# Reshaping a nanobody against a bacterial globin

The target is a bacterial globin, a member of a family of helical, heme-binding proteins.

Target sequence: MVDLTEEQVYARVGEEGFARLVRAFYAQVPGDDILGPMYPPADLDGAEIRLRDFLVGRFGGPPRYVEQRGHPRLRMRHMPFAIDQRARDRWMVLMENALDEARLPHDVTALMREFLDGVATFMINRT

The site is mostly helical and mixes hydrophobic side chains with charged ones. The binder is a 125-residue nanobody with three binding loops, CDR1 to CDR3.

Starting binder: EVQLVESGGGVVQPGRSLRLSCAASGFTISYRDLHWVRQAPGKGLEWIGNINLFGDINYNPSLKSLVTISRDDSTNTLYLQMNSLRAEDTAIYYCARLLHFSPNPTVLRPNLYYWGKGTLVTVSS

Predicted complex (target, then binder):
Amino acid sequence: MVDLTEEQVYARVGEEGFARLVRAFYAQVPGDDILGPMYPPADLDGAEIRLRDFLVGRFGGPPRYVEQRGHPRLRMRHMPFAIDQRARDRWMVLMENALDEARLPHDVTALMREFLDGVATFMINRT
Amino acid sequence: EVQLVESGGGVVQPGRSLRLSCAASGFTISYRDLHWVRQAPGKGLEWIGNINLFGDINYNPSLKSLVTISRDDSTNTLYLQMNSLRAEDTAIYYCARLLHFSPNPTVLRPNLYYWGKGTLVTVSS
Repeated sequence: MVDLTEEQVYARVGEEGFARLVRAFYAQVPGDDILGPMYPPADLDGAEIRLRDFLVGRFGGPPRYVEQRGHPRLRMRHMPFAIDQRARDRWMVLMENALDEARLPHDVTALMREFLDGVATFMINRT
Repeated sequence: EVQLVESGGGVVQPGRSLRLSCAASGFTISYRDLHWVRQAPGKGLEWIGNINLFGDINYNPSLKSLVTISRDDSTNTLYLQMNSLRAEDTAIYYCARLLHFSPNPTVLRPNLYYWGKGTLVTVSS
């Protein structure tokens, strides 16, 4: 954590590290009573790709999301699971499970958790 | 390495307009919150506004009618348009990015930011 920057994470974990994390998160969504209804079933594969590509570019990897899909969007209509406190808390529960399953290095996991928690909190505080 | 380089400053007459640029390298600006901040001679830092990673733009209420922030993702460049400049707008203008994401960023903790070297704007008749 002290010596690891967000820009260095991609070199540490590669494409497969981000793919494991995001797949583990979205695998839980269809069965979740709060988040499941918020995702159109036909868009789940697309949602997985968008989040993976966003995190890759955010953490020092290729900026594929911006180059191919336009401006990265974490607004409610593109990521609806952070609309209120109940959805935000569940989103973080599923994300914590995914971080555990992805088995990333401990310093990477801590840095990613800080970012993901901060973004989830920001989405609630938008008025 | 993360770098921010401001440009576009200079001496301008009152009432004129000026556009400042901030060229970023070492990161992609559309994934980050970016801020414009200024410091007038002998004064503290004054937050002008930001564009966040969602594309929302926020302004200091006292400056909102005088400034416009924009971003060009293809050139990785942040812009500040200033209109109807007055002598009190004389300052060094900085762009800044937090080291780590914060849901409630503030310019009161400068050591939590990457800063450019600044560009001087002097409004003088």

Numbering runs sequentially along each chain and follows no antibody scheme. All structures and binding outcomes here are computed, not measured.

## Design 1: P103→R

Binder P103, in CDR3, rests against target G118, T121 and F122. For binding the target, arginine is predicted to make this design inferior to the running best, which is the starting sequence. No reliable pose emerges, so contacts cannot explain the loss.

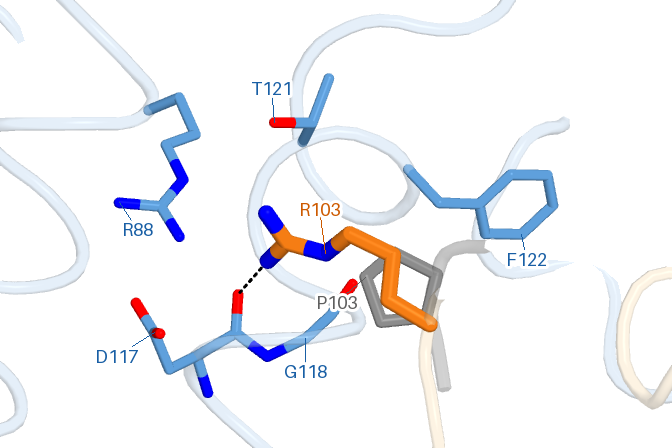
P103→R near target R88, D117, G118, T121 and F122, with the old side chain gray, the new one orange and target residues blue. The close-ups each come from a single predicted structure, whose polar contacts are dashed; the text follows the consensus of the predictions, so the two can differ.

## Design 2: P103→H

Histidine replaces the same proline beside target G118 and F122. Incorporating it is expected to reduce affinity greatly. The pose is again uncertain; a bulky ring may fit poorly where compact proline meets the helix.

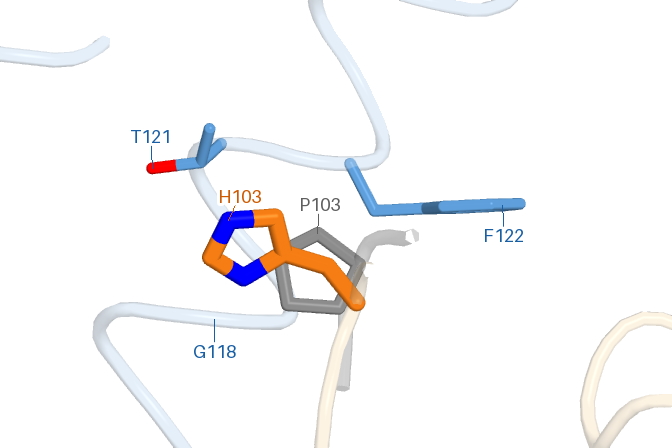
P103→H beside target G118, T121 and F122.

## Design 3: Y31→W

Binder Y31, in CDR1, nestles among target F54, G57, R58, P63 and V66. The tryptophan variant is modelled as far looser than the running best. Its contacts cannot be placed reliably, but the larger ring may crowd this patch.

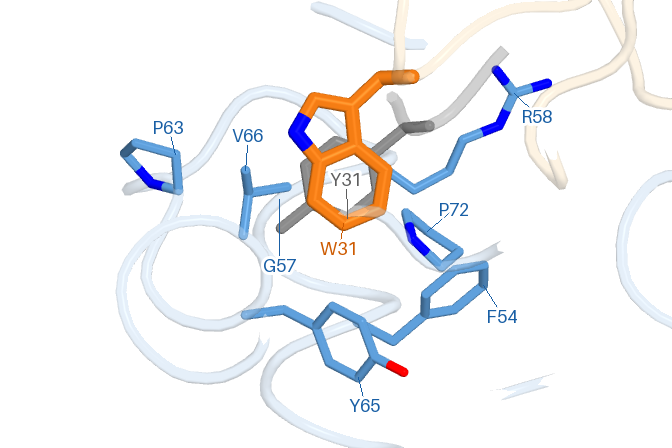
Y31→W among target F54, G57, R58, P63 and V66.

## Design 4: H100→R

Binder H100, in CDR3, only grazes target E6 and L111. Here arginine raises predicted binding and is carried forward. It lies against target E114 and forms a salt bridge with it, probably because a long, positive side chain reaches a carboxylate that histidine misses.

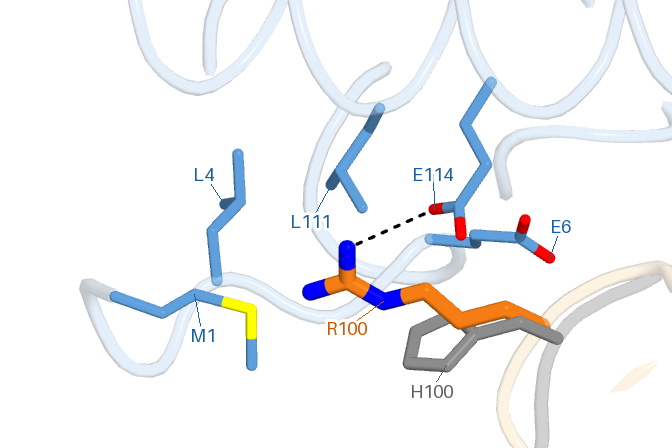
H100→R near target L4, E6, L111 and E114.

## Design 5: G26→H

Binder G26, in CDR1, brushes target E7. In predicted binding, histidine leaves the design on par with the running best and is not kept. It makes the same glancing contact, suggesting a position at the rim.

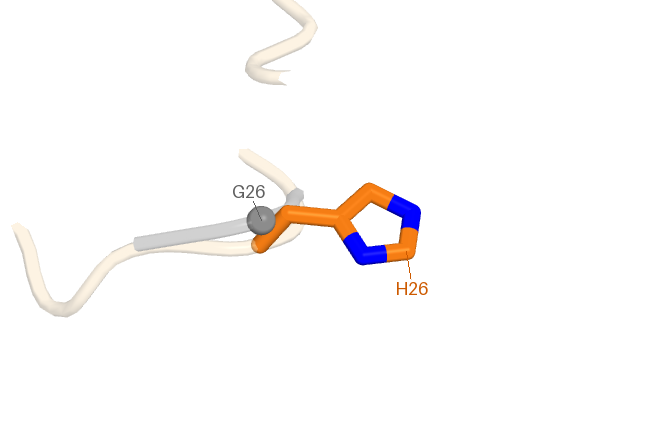
G26→H, with no target residue close enough to draw.

## Design 6: T28→N + R32→E + F101→T + P103→L

In the binder's CDR1, T28 grazes target P63, while R32 forms salt bridges with target E6 and E7. In CDR3, F101 and P103 cover the target helix from F115 to F122. Incorporating all four substitutions is predicted to cut affinity sharply.

No dependable pose results. Placing glutamate beside two acids and removing an aromatic ring are both plausible costs, but their effects cannot be separated.

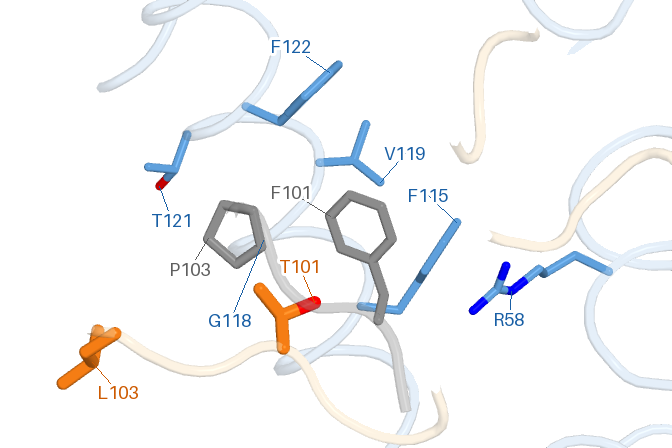
F101→T + P103→L, laid onto the earlier design's pose, near target F115, G118, V119 and F122.

## Design 7: F54→W + G55→A + R97→N + P105→S

Binder F54, in CDR2, contacts target M76, F122, M123 and R126, and binder R97, in CDR3, pairs with target E7. Binder G55 and P105 have no steady partners. This variant is expected to be much looser than the running best. Its pose is unresolved, though a lost salt bridge or a crowded CDR2 could contribute.

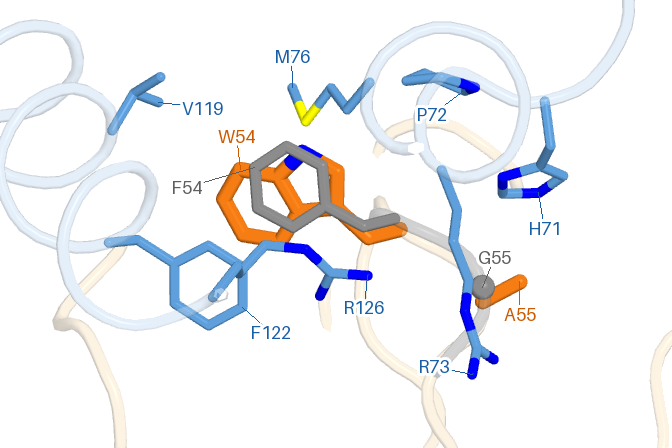
F54→W + G55→A near target R73, M76, F122 and R126.

## Design 8: P105→G

Binder P105, in CDR3, makes no lasting contact with the target. Here glycine keeps predicted binding steady and is not adopted. It finds no partner either, and the loop apparently tolerates the extra flexibility.

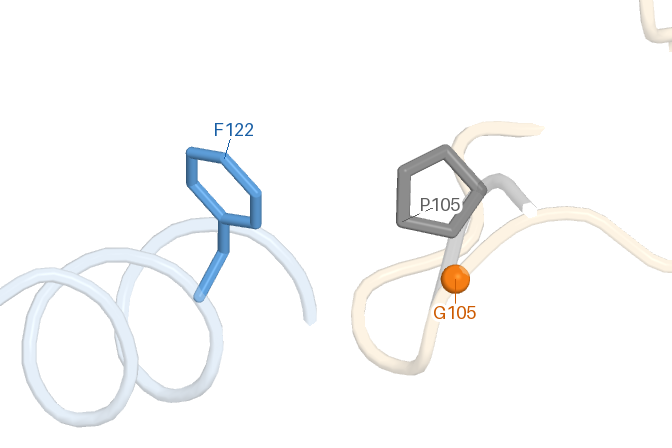
P105→G with target F122.

## Design 9: L99→E

Binder L99, in CDR3, lightly touches target E6. In modelled binding, glutamate puts the design level with the running best, so leucine stays. The light contact persists, while binder R100 stops packing against target E114. Position 99 may be too peripheral for the added charge to matter much.

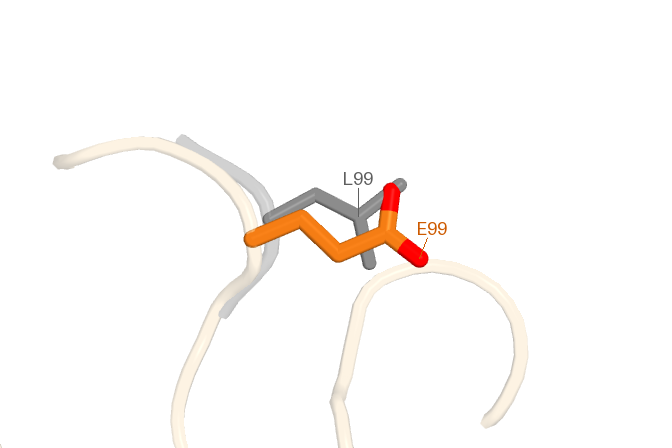
L99→E, with no target residue within drawing range.

## Design 10: R32→F

Binder R32 forms salt bridges with target E6 and E7. It also hydrogen-bonds to the backbone of target R58 and sits near that residue's positive charge. Incorporating phenylalanine is predicted to boost affinity, and it joins R100 in the running best.

The ring lies against target R58, and binder R100 gains a hydrogen bond to the backbone of target L4. Relief of charge repulsion may outweigh the lost salt bridges, which are often worth little when exposed to water.

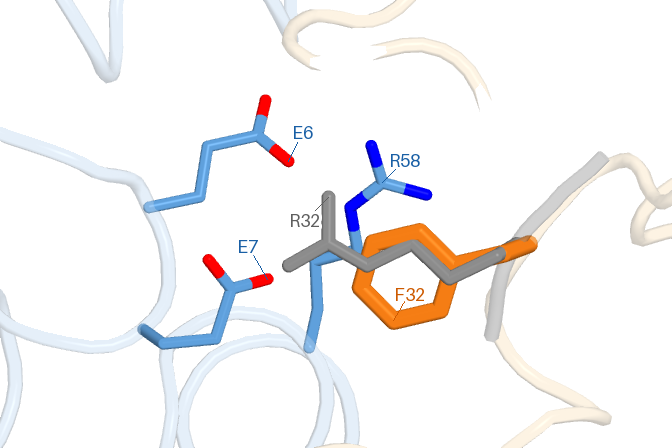
R32→F beside target E6, E7 and R58.

## Design 11: Y31→F + F32→H + P103→R + N111→S

Binder Y31 occupies the patch around target F54, and binder F32 meets target R58. In CDR3, P103 touches target G118, T121 and F122, while N111 has no steady partner. Here the combination lowers predicted binding.

Binder F31 and H32 preserve their predecessors' contacts, while R103 misses target F122 and forms no salt bridge. An unpaired charge might cost something, but no single substitution can be blamed.

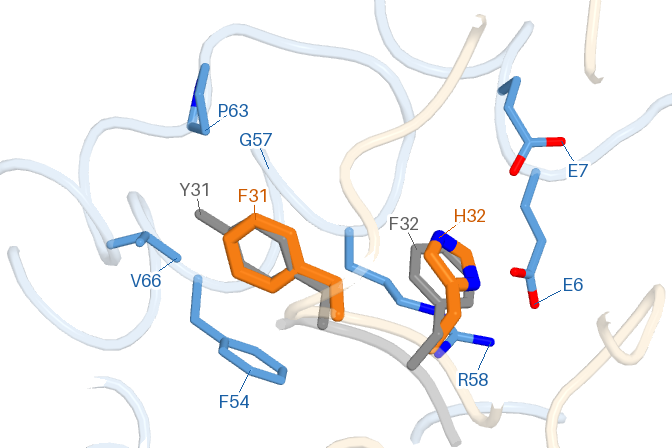
Y31→F + F32→H near target F54, G57, R58, P63 and V66.

## Design 12: S30→F + L53→M + P103→R + N104→R

Binder S30, in CDR1, grazes target V66, and binder L53, in CDR2, meets target F115. In CDR3, P103 sits on target G118, T121 and F122, and N104 brushes target N125. For binding the target, this set is predicted to make the design superior to the running best, and all four substitutions are carried forward.

Binder F30 now covers target F54, Y65, V66 and P72, while binder M53 reaches target F54, F115, V119 and F122. Binder R103 forms salt bridges with target E114 and D117; binder R104 has no steady contact. Broader hydrophobic burial and charge pairing could both help. P103→R fares worse alone in design 1, so either its value depends on its surroundings or the other substitutions offset its cost.

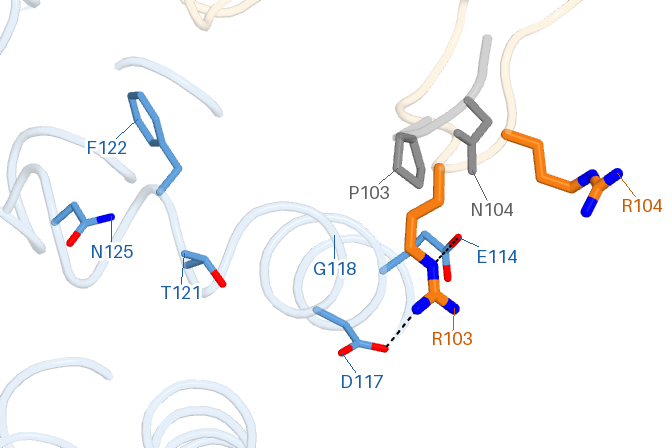
P103→R + N104→R near target E114, D117, G118, F122 and N125.

## Design 13: F27→Y + F30→I + F54→L + R100→S

Binder F27 skims target E7, F30 covers the patch around target Y65, and binder F54 leans on target F122. Binder R100 now engages target L4, E6 and L111. Incorporating these substitutions is expected to reduce affinity severely.

The pose shifts. Binder I30 retains only target V66, S100 hydrogen-bonds to target E114, and binder R103 loses its salt bridge there. Binder Y27 and L54 keep the old contacts, so the smaller side chains at 30 and 100 are plausible, though unproven, causes.

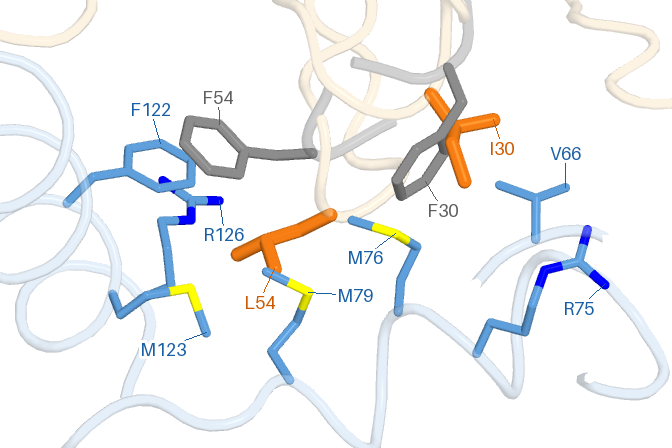
F30→I + F54→L near target V66, M76, F122 and R126.

## Design 14: F27→R + T28→I + F30→V + Y31→W

In the binder's CDR1, F27 grazes target E7, T28 rests on target P63, and F30 and Y31 share target F54 and V66. The variant is modelled as far looser than the running best.

The binder moves, with V30 touching target H71 instead of the former patch. Binder R27 gains hydrogen bonds to the target backbone and W31 stays on target F54, but binder F32 loses target R58 and binder R103 loses its bridge to target E114. New local contacts apparently fail to repay the wider disruption.

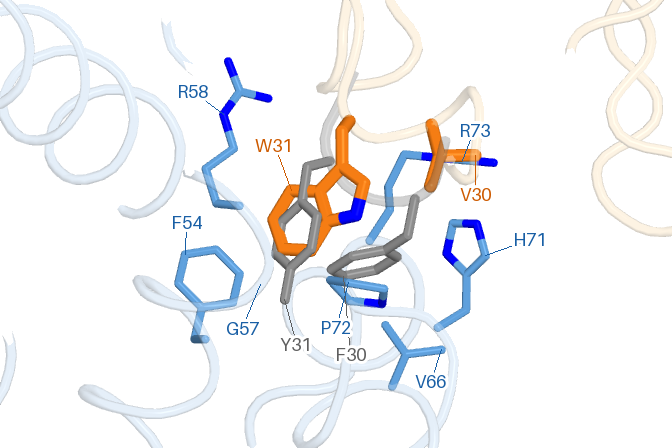
Y31→W + F30→V near target F54, R58, V66, H71 and P72.

## Design 15: Y31→E + F32→R + M53→V + Y114→R

Binder Y31 hydrogen-bonds to the backbone of target F54 and, like F32, lies against target R58. Binder M53 spans the hydrophobic cluster around target F115, and binder Y114, in CDR3, brushes target T5 and E7. Here the substitutions lower predicted binding greatly.

In a shifted pose, binder E31 loses the ring's packing, V53 scarcely reaches the target, and R114 has no steady partner. Binder R32 again puts positive charge beside target R58. Lost burial and renewed repulsion probably combine.

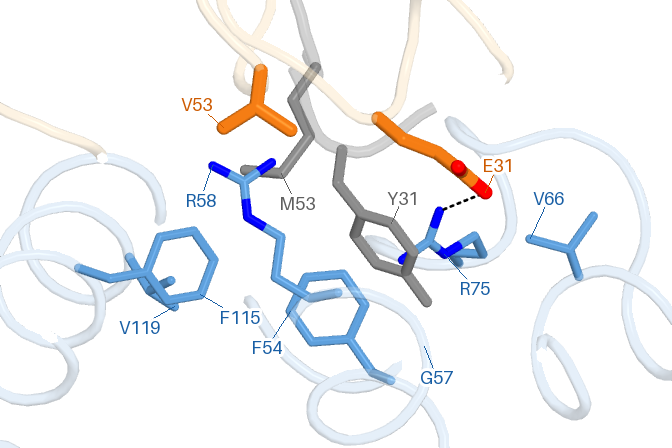
Y31→E + M53→V near target F54, R58, F115 and V119.

## Design 16: I57→T

Binder I57, in CDR2, has no persistent target contact. In predicted binding, threonine leaves the design on par with the running best and is not retained. It also makes no steady contact, which likely explains the tolerance.

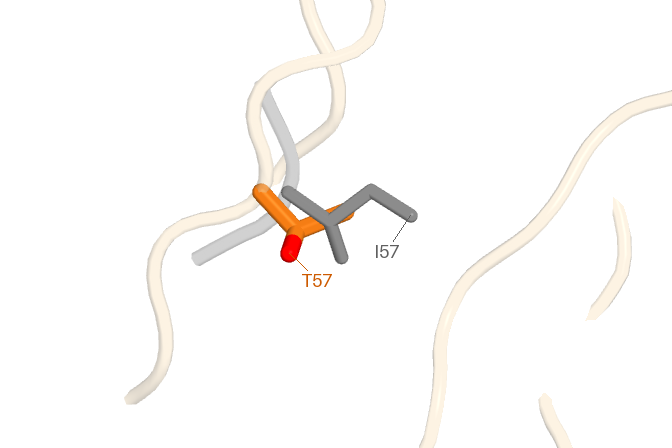
I57→T, with no target residue near enough to show.

## Design 17: T28→A + F30→D + L99→K + N111→D

Binder T28 touches target P63, and F30 covers target F54, Y65, V66 and P72. Binder L99 grazes target E6, while binder N111 has no steady partner. Incorporating the set is predicted to reduce affinity steeply.

Binder A28 loses its contact, D30 only skims target V66 and R75, and M53 comes away from target F54. Binder K99 and D111 stay peripheral. Replacing an aromatic ring with a carboxylate at a hydrophobic patch is a likely cost, though it is not tested alone.

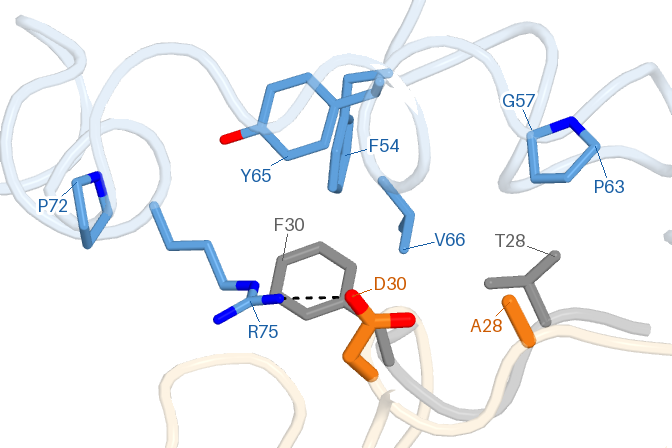
F30→D + T28→A near target F54, P63, Y65, V66 and P72.

## What this target wants

The best overall is design 12, predicted to bind far better than the start, with a confidently modelled interface. It carries S30→F + R32→F + L53→M + H100→R + P103→R + N104→R.

Final binder: EVQLVESGGGVVQPGRSLRLSCAASGFTIFYFDLHWVRQAPGKGLEWIGNINMFGDINYNPSLKSLVTISRDDSTNTLYLQMNSLRAEDTAIYYCARLLRFSRRPTVLRPNLYYWGKGTLVTVSS

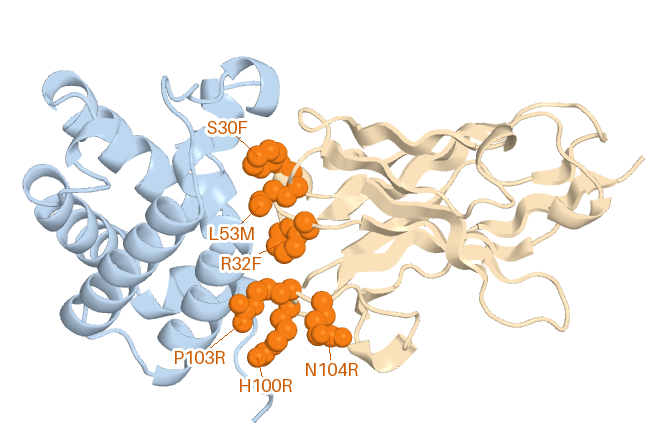
The final complex, with the target pale blue, the binder pale orange and side chains that differ from the start as orange spheres.

The predictions favor three aromatic residues in the binder's CDR1: F30 on target F54, Y65, V66 and P72, Y31 beside it, and neutral F32 against target R58. Binder M53, F54 and F101 supply hydrophobic cover for target F115, V119 and F122.

Around this core, they favor arginines: binder R97 pairs with target E7, R100 reaches target L4, E6 and L111, and R103 pairs with target E114 and D117. Only H100→R and R32→F show a predicted benefit individually, and R103 is supported only together with its companion substitutions.

The predictions argue against tryptophan at binder position 31, arginine at 32 and histidine at 103. Less directly, they disfavor smaller or acidic side chains in the hydrophobic core. The single substitutions tried at peripheral binder positions 26, 57, 99 and 105 make little predicted difference.